Nanobody variants against a BrnT family toxin

A tryptophan on a strand of the target, a BrnT family toxin from Verrucomicrobiota, offers its broad aromatic ring to the binder, a nanobody (VHH) of 120 residues. All structures and effects described here come from computational predictions assessed at the interface, and none has been measured.

Target sequence: MRFDWDPLKNLSNQEKHGISFELAQTAFDDPDAIVALDAAHSGNLELRWWLLGKVKGKVLTVRYTHRPNGVIRIFGAAWWREGKKRYEEANGIT

Starting binder sequence: EVQLVESGGGLVQPGGSLTLSCAASGSISSNYVLAWYRQAPGKKRELVAGINGAGNDSYMDSVKGRFTISRDNAKNSVYLQMNSLRAEDTAVYYCAAVLVVRGAPVEEYWGQGTLVTVSS

The predicted pose of the binder on its target:
Amino acid sequence: MRFDWDPLKNLSNQEKHGISFELAQTAFDDPDAIVALDAAHSGNLELRWWLLGKVKGKVLTVRYTHRPNGVIRIFGAAWWREGKKRYEEANGIT
Amino acid sequence: EVQLVESGGGLVQPGGSLTLSCAASGSISSNYVLAWYRQAPGKKRELVAGINGAGNDSYMDSVKGRFTISRDNAKNSVYLQMNSLRAEDTAVYYCAAVLVVRGAPVEEYWGQGTLVTVSS
């Protein structure tokens, strides 16, 4: 699995949320991760997704799109309380 | 392999309602993201709504508040409730099932489409 991102967005995300995209890509290794389409922000030929996955015991929300050749492009990551709630509900953790 | 069959399309007046159904021939487990797309004459196909195995749904802006996507895993089915229909909703509607493994869409299955015409 290969990842890329805009380096300036990675720096901005670290400044705003304290999360690097290098850390965020590890959320994709969570076998219990929840993936959903973001239909409101999906383009005509570019689907946008979010993934809820555990990183260091916490649920991280990762916003991404899928590029050719199996590349995952990350454009945002944050510790969102609603994401934690959705992850726990889907996995039977209340 | 999943085969999808849409039904419920037809002619309806503006302001009316329709329910689209999509039946899958195979199990659509929690790893499938189910979606409705539409394609109007002369336009590109667009994502209308999507729902994941956990029931999280999303909508394109123009249908939000009017359309509701739902899934019934026991019946291997996905539905699109369309309310307050407008002429611009006229399109062929397609059901899609996307198998997602570790965040990557690895397989897509498509139905043949069902026509919705909104006309006075």
């Amino acid at each position: 699995m290969r990842f890329d991102w805009d380096p300036l967005k990675n720096l901005s995300n670290q400044e705003k949320h304290g999360i690097s995209f290098e850390l965020a890509q590890t959320a994709f290794d969570d076998p219990d991760a929840i993936v959903a389409l973001d239909a409101a922000h999906s383009g005509n030929l570019e689907l946008r997704w979010w993934l809820l996955g555990k990183v260091k015991g916490k649920v991280l929300t990762v916003r991404y799109t899928h590029r050719p050749n199996g590349v995952i492009r990350i454009f945002g990551a944050a510790w969102w309380r609603e994401g934690k709630k959705r992850y726990e509900e889907a996995n039977g953790i209340t | 392999e999943v085969q999808l069959v849409e039904s419920g399309g037809g002619l309806v007046q503006p302001g009316g309602s329709l329910t689209l159904s999509c039946a899958a021939s195979g199990s659509i487990s929690s790893n499938y993201v189910l979606a409705w797309y539409r394609q109007a004459p002369g336009k590109k196909r667009e994502l209308v709504a999507g729902i994941n195995g956990a029931g999280n749904d999303s909508y394109m802006d123009s249908v939000k508040g009017r359309f509701t996507i739902s899934r019934d895993n026991a019946k291997n089915s996905v539905y699109l409730q369309m309310n307050s229909l407008r002429a611009e909703d006229t399109a062929v509607y397609y059901c899609a099932a996307v198998l997602v493994v570790r965040g990557a869409p690895v397989e897509e299955y498509w139905g043949q489409g069902t026509l919705v015409t909104v006309s006075s």

Numbering runs sequentially along each chain and follows no antibody scheme. The tryptophan is target Trp49, and the site also includes Val35, Leu37, Tyr64 and His66 on strands and a loop through Asp38, Ala39 and Ala40. Each candidate is made from, and compared with, the parent sequence, meaning the best design so far.

The first candidate carries N52D in CDR2, where binder Asn52 hydrogen bonds to the backbone of target Val35 and rests against Ala36. In our computational screen, the swap is predicted to weaken binding greatly. No reliable bound arrangement emerges. Aspartate has almost the shape of asparagine, so the likely trouble is its charge or the loss of the amide's hydrogen bond donor.

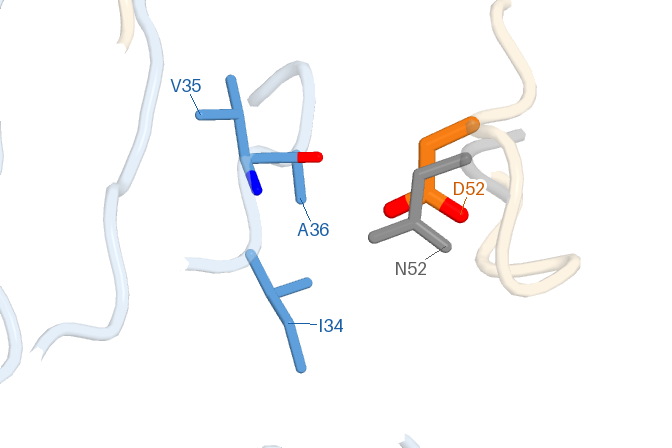
The N52D swap, with the old side chain in gray, the new one in orange and target Ile34, Val35 and Ala36 in blue. Dashes in these pictures mark polar contacts in a single prediction; the description keeps to bonds found in a majority of the models.

Y59D replaces binder Tyr59 in CDR2, whose backbone hydrogen bonds to the backbone of target Ala40. Note that predicted affinity for the target falls sharply. The variant cannot be placed with confidence. The contact alone does not explain this, since aspartate retains the same backbone groups.

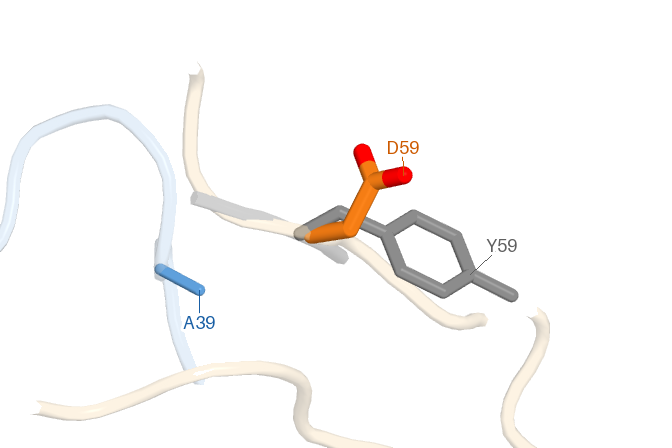
Y59D near target Ala39, with the variant laid onto the parent's pose.

V33K changes binder Val33, a CDR1 residue lying against target Leu37 and Trp49. What follows for modelled binding is severe impairment. The binder's position becomes uncertain, plausibly because a long, charged lysine is poorly suited to a spot beside two nonpolar side chains.

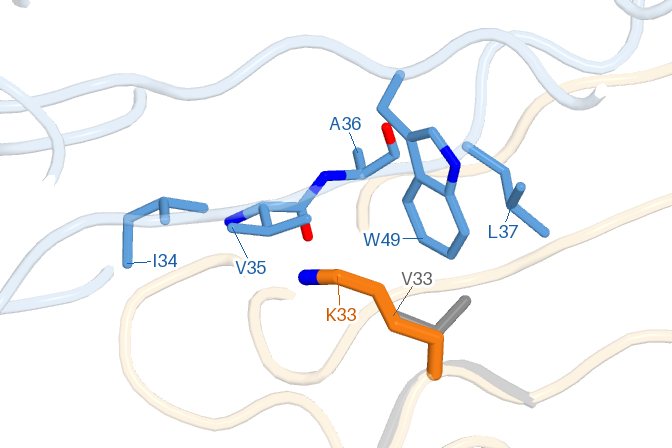
V33K superposed on the parent's pose, with target Val35, Leu37 and Trp49.

V100W+P105R alters two CDR3 residues: Val100, which touches target Val35 and Trp49, and Pro105, which touches target His66. The screen predicts much weaker binding for the pair. There is no dependable complex to inspect. Tryptophan may crowd the site and losing proline may loosen the loop, but their effects cannot be separated here.

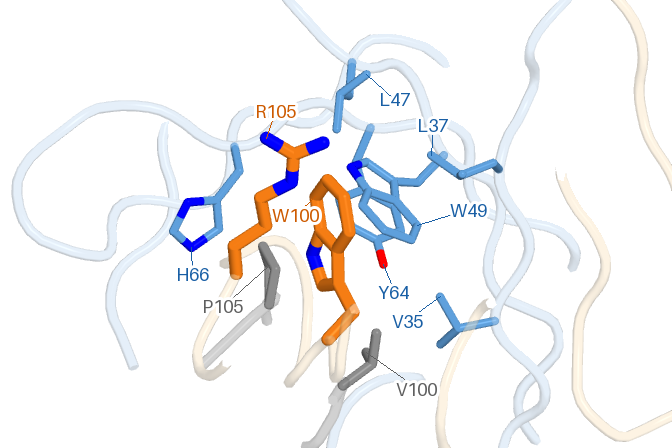
V100W+P105R laid onto the parent's pose, with target Val35, Trp49, Tyr64 and His66.

N52D+Y59R changes the binder residues that hydrogen bond to the target backbone at Val35 and Ala40, respectively. Expected affinity for the target is far lower. The complex is again poorly defined. N52D alone gives a similar loss, so this candidate says little about arginine at position 59.

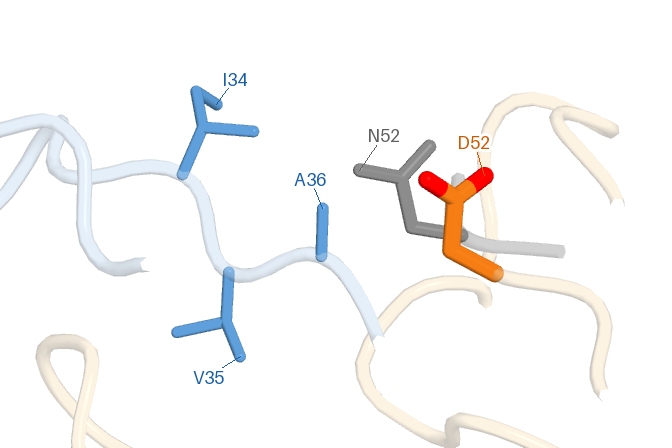
The N52D swap of N52D+Y59R, beside target Ile34, Val35 and Ala36.

The binder is next changed by V33L, lengthening the side chain that meets target Leu37 and Trp49 while keeping it nonpolar. The computed result is a large impairment of binding. No convincing fit is found. Because leucine fares as badly as lysine, the position probably needs valine's compact, branched shape as well as its hydrophobicity.

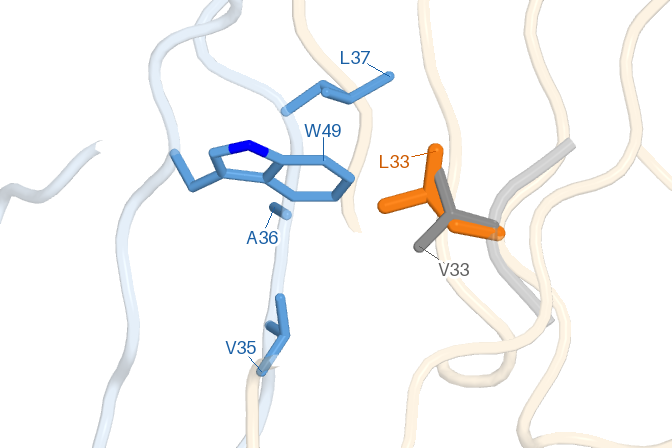
V33L with target Val35, Ala36, Leu37 and Trp49.

S58F replaces binder Ser58 in CDR2, which hydrogen bonds to the backbone of target Leu37 and Ala39 and sits against Asp38 and Ala39. In the screen, this swap is predicted to weaken binding drastically. Its new contacts cannot be assigned. Phenylalanine has no hydroxyl for those bonds, and its ring is probably too large to sit so near the target's main chain.

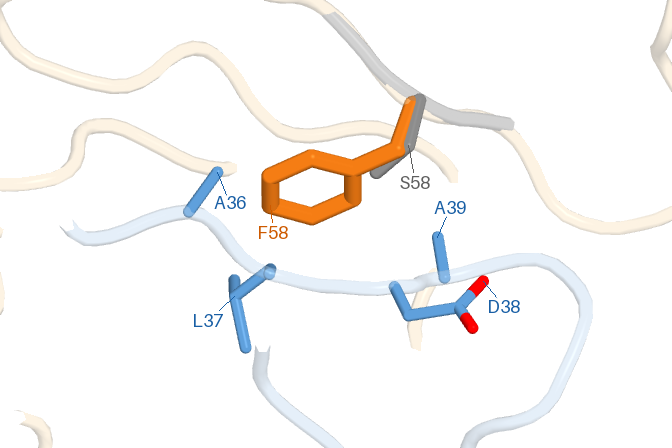
S58F overlaid on the parent's pose, along target Ala36, Leu37, Asp38 and Ala39.

P105E puts glutamate in place of the binder proline that leans on target His66. Note the steep drop in predicted affinity. The binding geometry is left unresolved. Proline restricts the backbone and offers a small nonpolar ring, and either property may help hold CDR3 against the target.

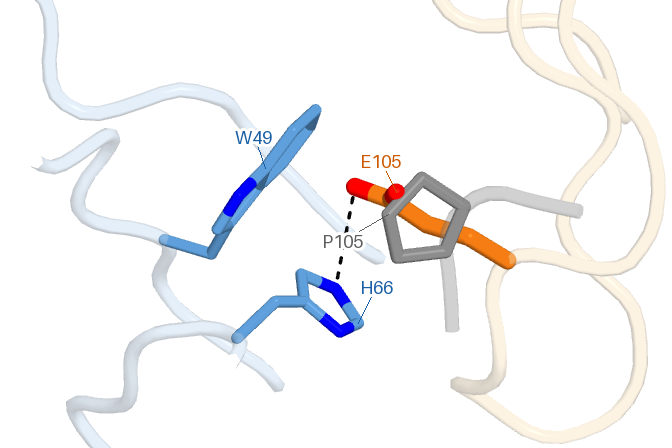
P105E beside target Trp49 and His66.

G103S adds a small polar side chain to binder Gly103 in CDR3, whose backbone hydrogen bonds to target Tyr64. What follows in the prediction is a major loss of binding. The variant has no trustworthy placement. One possibility is that the hydroxyl finds no partner among nearby target Phe28, Val35 and Leu51.

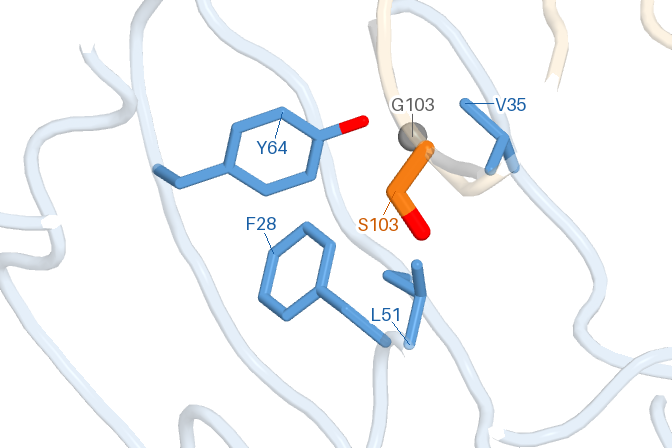
G103S laid onto the parent's pose, with target Phe28, Val35, Leu51 and Tyr64.

Y59T returns to the binder tyrosine that pairs, backbone to backbone, with target Ala40. Our screen predicts that binding weakens greatly. No clear docking arrangement results. With threonine and aspartate both disfavored, the tyrosine ring may support the nanobody's own local structure, although the interface contacts do not show this.

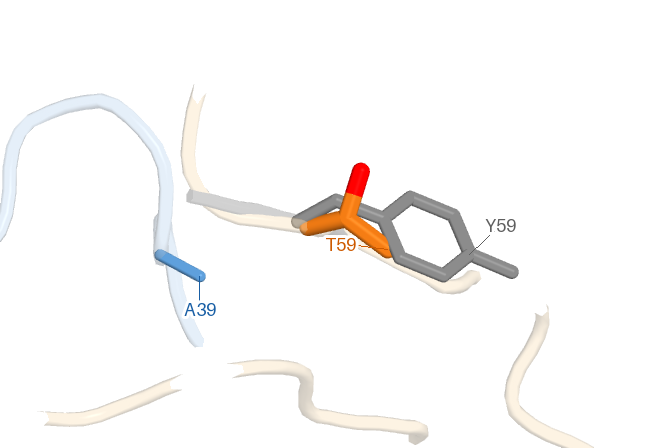
Y59T superposed on the parent's pose, near target Ala39.

R102F replaces binder Arg102, a CDR3 residue that only grazes target Met1, Phe28 and Ile72. Computed affinity for the target is much reduced. The modelled complex is unreliable, and such faint original contacts do not account for so large a loss.

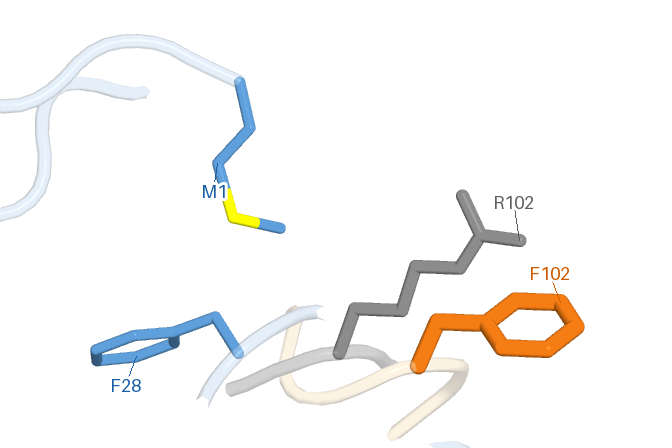
R102F overlaid on the parent's pose, with target Met1 and Phe28.

With G103E+P105L, the binder changes at the glycine bonded to target Tyr64 and the proline resting on target His66. The predicted consequence is heavily impaired binding. No firm set of contacts emerges. A charge near nonpolar target residues and a less constrained loop could each contribute, and neither swap is tested alone.

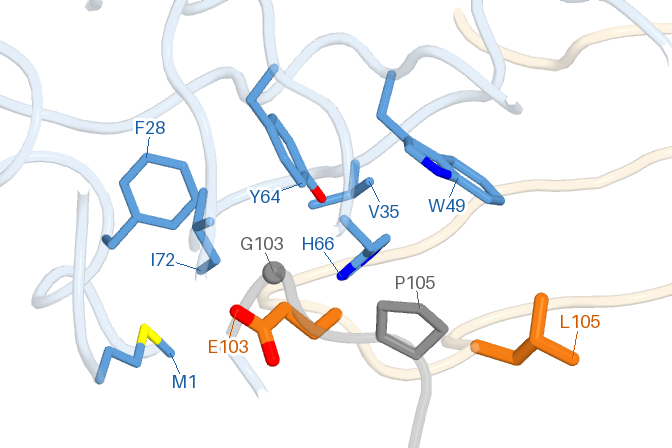
G103E+P105L with target Phe28, Val35, Trp49, Tyr64 and His66.

A104N enlarges binder Ala104, which makes only glancing contact with target His66 from CDR3. In the screen it is predicted to weaken binding, though less severely than the preceding swaps. The bound position is uncertain. A polar amide may be a poor match for neighboring target Met1 and Ile72.

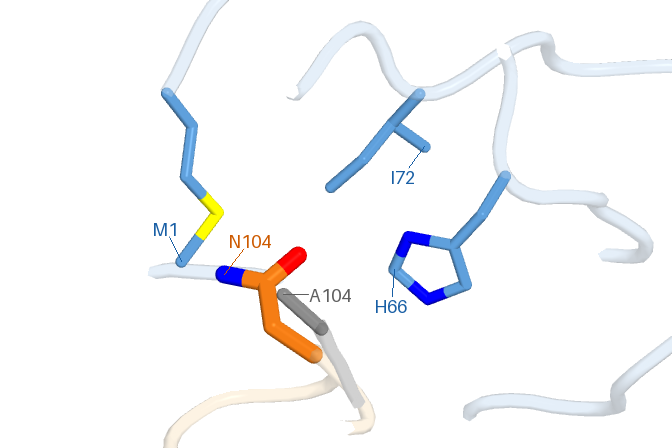
A104N with target Met1, His66 and Ile72.

A104I gives the same binder alanine, at the edge of target His66, a branched hydrocarbon side chain. Note that predicted affinity improves, and this candidate becomes the parent sequence. Ile104 lies against target Met1, His66 and Ile72, while binder Ala54 loses its contact with target Ala90. Isoleucine and asparagine are similar in size, so their opposite outcomes suggest that nonpolar surface is what counts here.

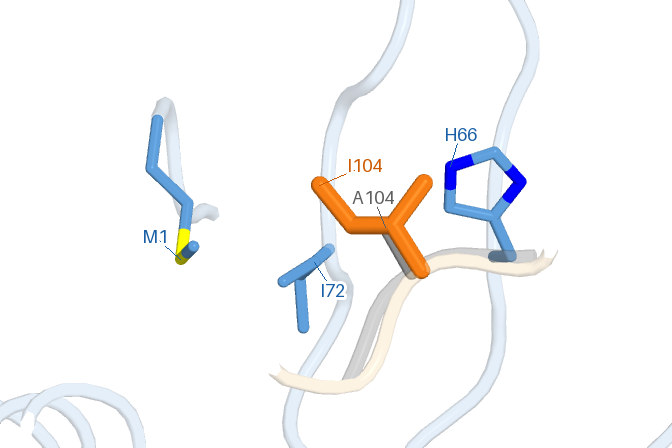
A104I with target Met1, His66 and Ile72.

On the parent sequence carrying A104I, V33F places an aromatic ring where the binder's valine meets target Leu37 and Trp49. What follows for expected binding is a large impairment. The prediction settles on no credible complex. Lysine, leucine and phenylalanine differ in chemistry but all exceed valine in size, which points to limited room.

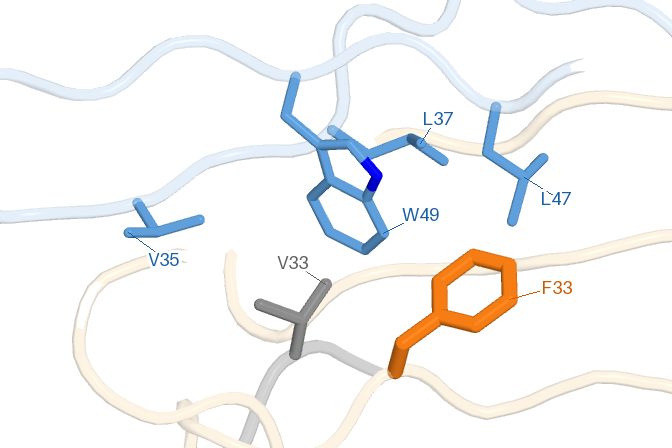
V33F among target Val35, Leu37, Leu47 and Trp49.

V100F makes the same exchange at binder Val100, in contact with target Val35 and Trp49. The screen predicts far weaker binding. The ring's contacts cannot be read with confidence. Crowding is a reasonable inference, and it would also fit the earlier pair containing V100W.

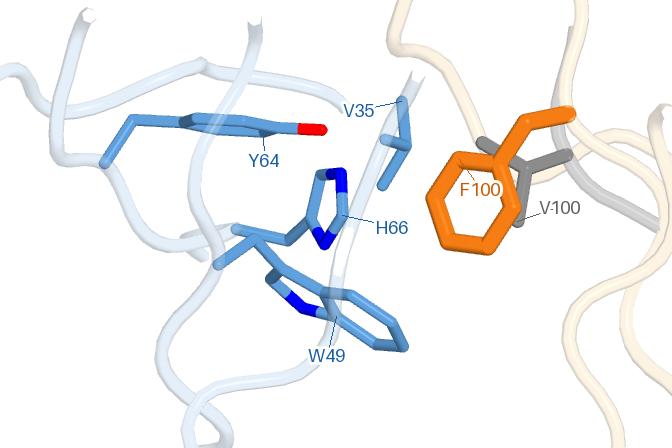
V100F among target Val35, Trp49, Tyr64 and His66.

V98I adds one carbon to binder Val98, a CDR3 residue that just brushes target Trp49. Modelled affinity for the target rises, and the swap joins A104I in the parent sequence. Ile98 now rests against the tryptophan. The extra length probably closes a small gap while preserving valine's branching near the backbone.

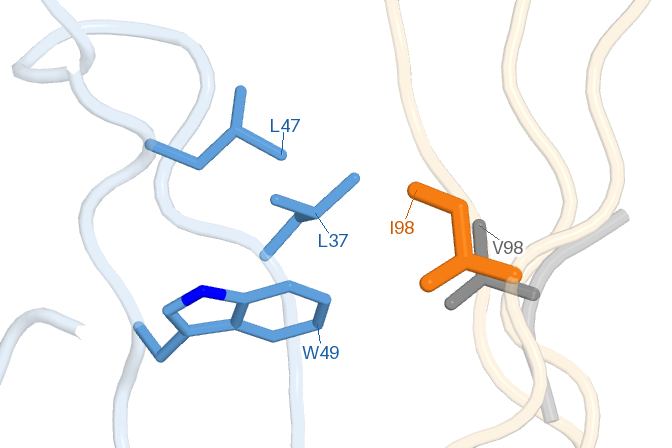
V98I with target Leu37, Leu47 and Trp49.

N56D introduces a negative charge at binder Asn56 in CDR2, which touches target Trp50 in the starting design but target Arg86 in the current parent sequence. The computed outcome is essentially no net effect on binding, and the swap is not kept. Asp56 forms a salt bridge with Arg86 and contacts Trp50. The attraction may be offset by the cost of drawing charged groups out of water.

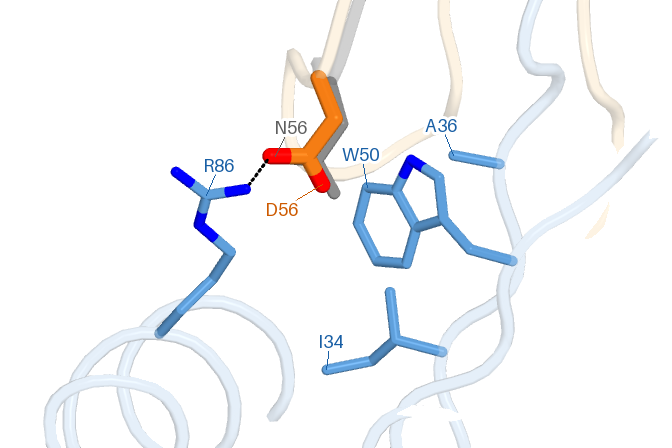
N56D with target Ile34, Ala36, Trp50 and Arg86.

A35I+G103F enlarges binder Ala35 in CDR1, which scarcely reaches target Leu37, and binder Gly103, whose backbone bonds to target Tyr64. In our computational screen, the pair is predicted to strengthen binding, and both swaps are carried forward. Ile35 sits against Leu37. Phe103 keeps the backbone hydrogen bond and nestles among target Met1, Phe28, Val35, Leu51 and Tyr64. Position 103 therefore appears to have room, and the earlier loss with serine more likely reflects polarity than a need for glycine.

Other contacts shift too. Binder Asp57 gains a backbone hydrogen bond to target Arg86, binder Ser58 meets target Trp50, and binder Ile104 reaches target Gly70. Binder Val33, Asn52 and Ile98 lose their contacts with target Leu37, Ala36 and Trp49, respectively. Greater burial of nonpolar surface probably explains the gain, but neither swap can be credited alone.

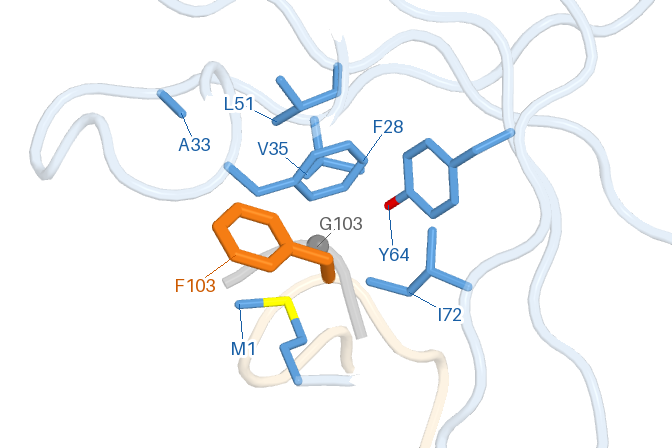
The G103F swap of A35I+G103F, with target Met1, Phe28, Val35, Leu51 and Tyr64.

The best design of the series is A35I+V98I+G103F+A104I. It ranks far above the starting design in predicted binding, and its interface is modelled with confidence.

Final binder sequence: EVQLVESGGGLVQPGGSLTLSCAASGSISSNYVLIWYRQAPGKKRELVAGINGAGNDSYMDSVKGRFTISRDNAKNSVYLQMNSLRAEDTAVYYCAAILVVRFIPVEEYWGQGTLVTVSS

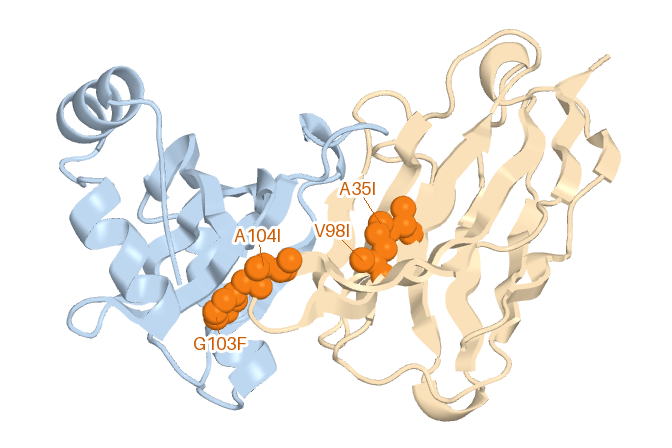
The whole final complex, with the target in pale blue, the binder in pale orange and the side chains that differ from the start as orange spheres.

Against this target, the predictions favor closely fitted nonpolar side chains in CDR1 and CDR3, together with hydrogen bonds from CDR2 to the target backbone. Binder Val33, Val100 and Pro105 gather around target Trp49, and binder Ile35 and framework Leu47 cover target Leu37. Isoleucine is also preferred at binder position 98, although its contact with Trp49 does not persist in the final model. The best design fills the hydrophobic patch around target Phe28 and Tyr64 with an aromatic ring at position 103 and places a branched aliphatic side chain at 104 against target His66. In CDR2, the predictions favor keeping the small, neutral hydrogen bonding residues Asn52 and Ser58, while an added salt bridge at position 56 brings no clear benefit.

The predictions disfavor anything larger than valine at binder position 33, aromatic rings at 58 or 100, a negative charge at 52, and polar or charged side chains at 103 through 105. They also favor leaving binder Tyr59 and Arg102 in place, for reasons the contacts do not reveal. Added nonpolar bulk fares best where a small binder residue falls short of a hydrophobic target surface, and poorly where the existing side chain already fits against it.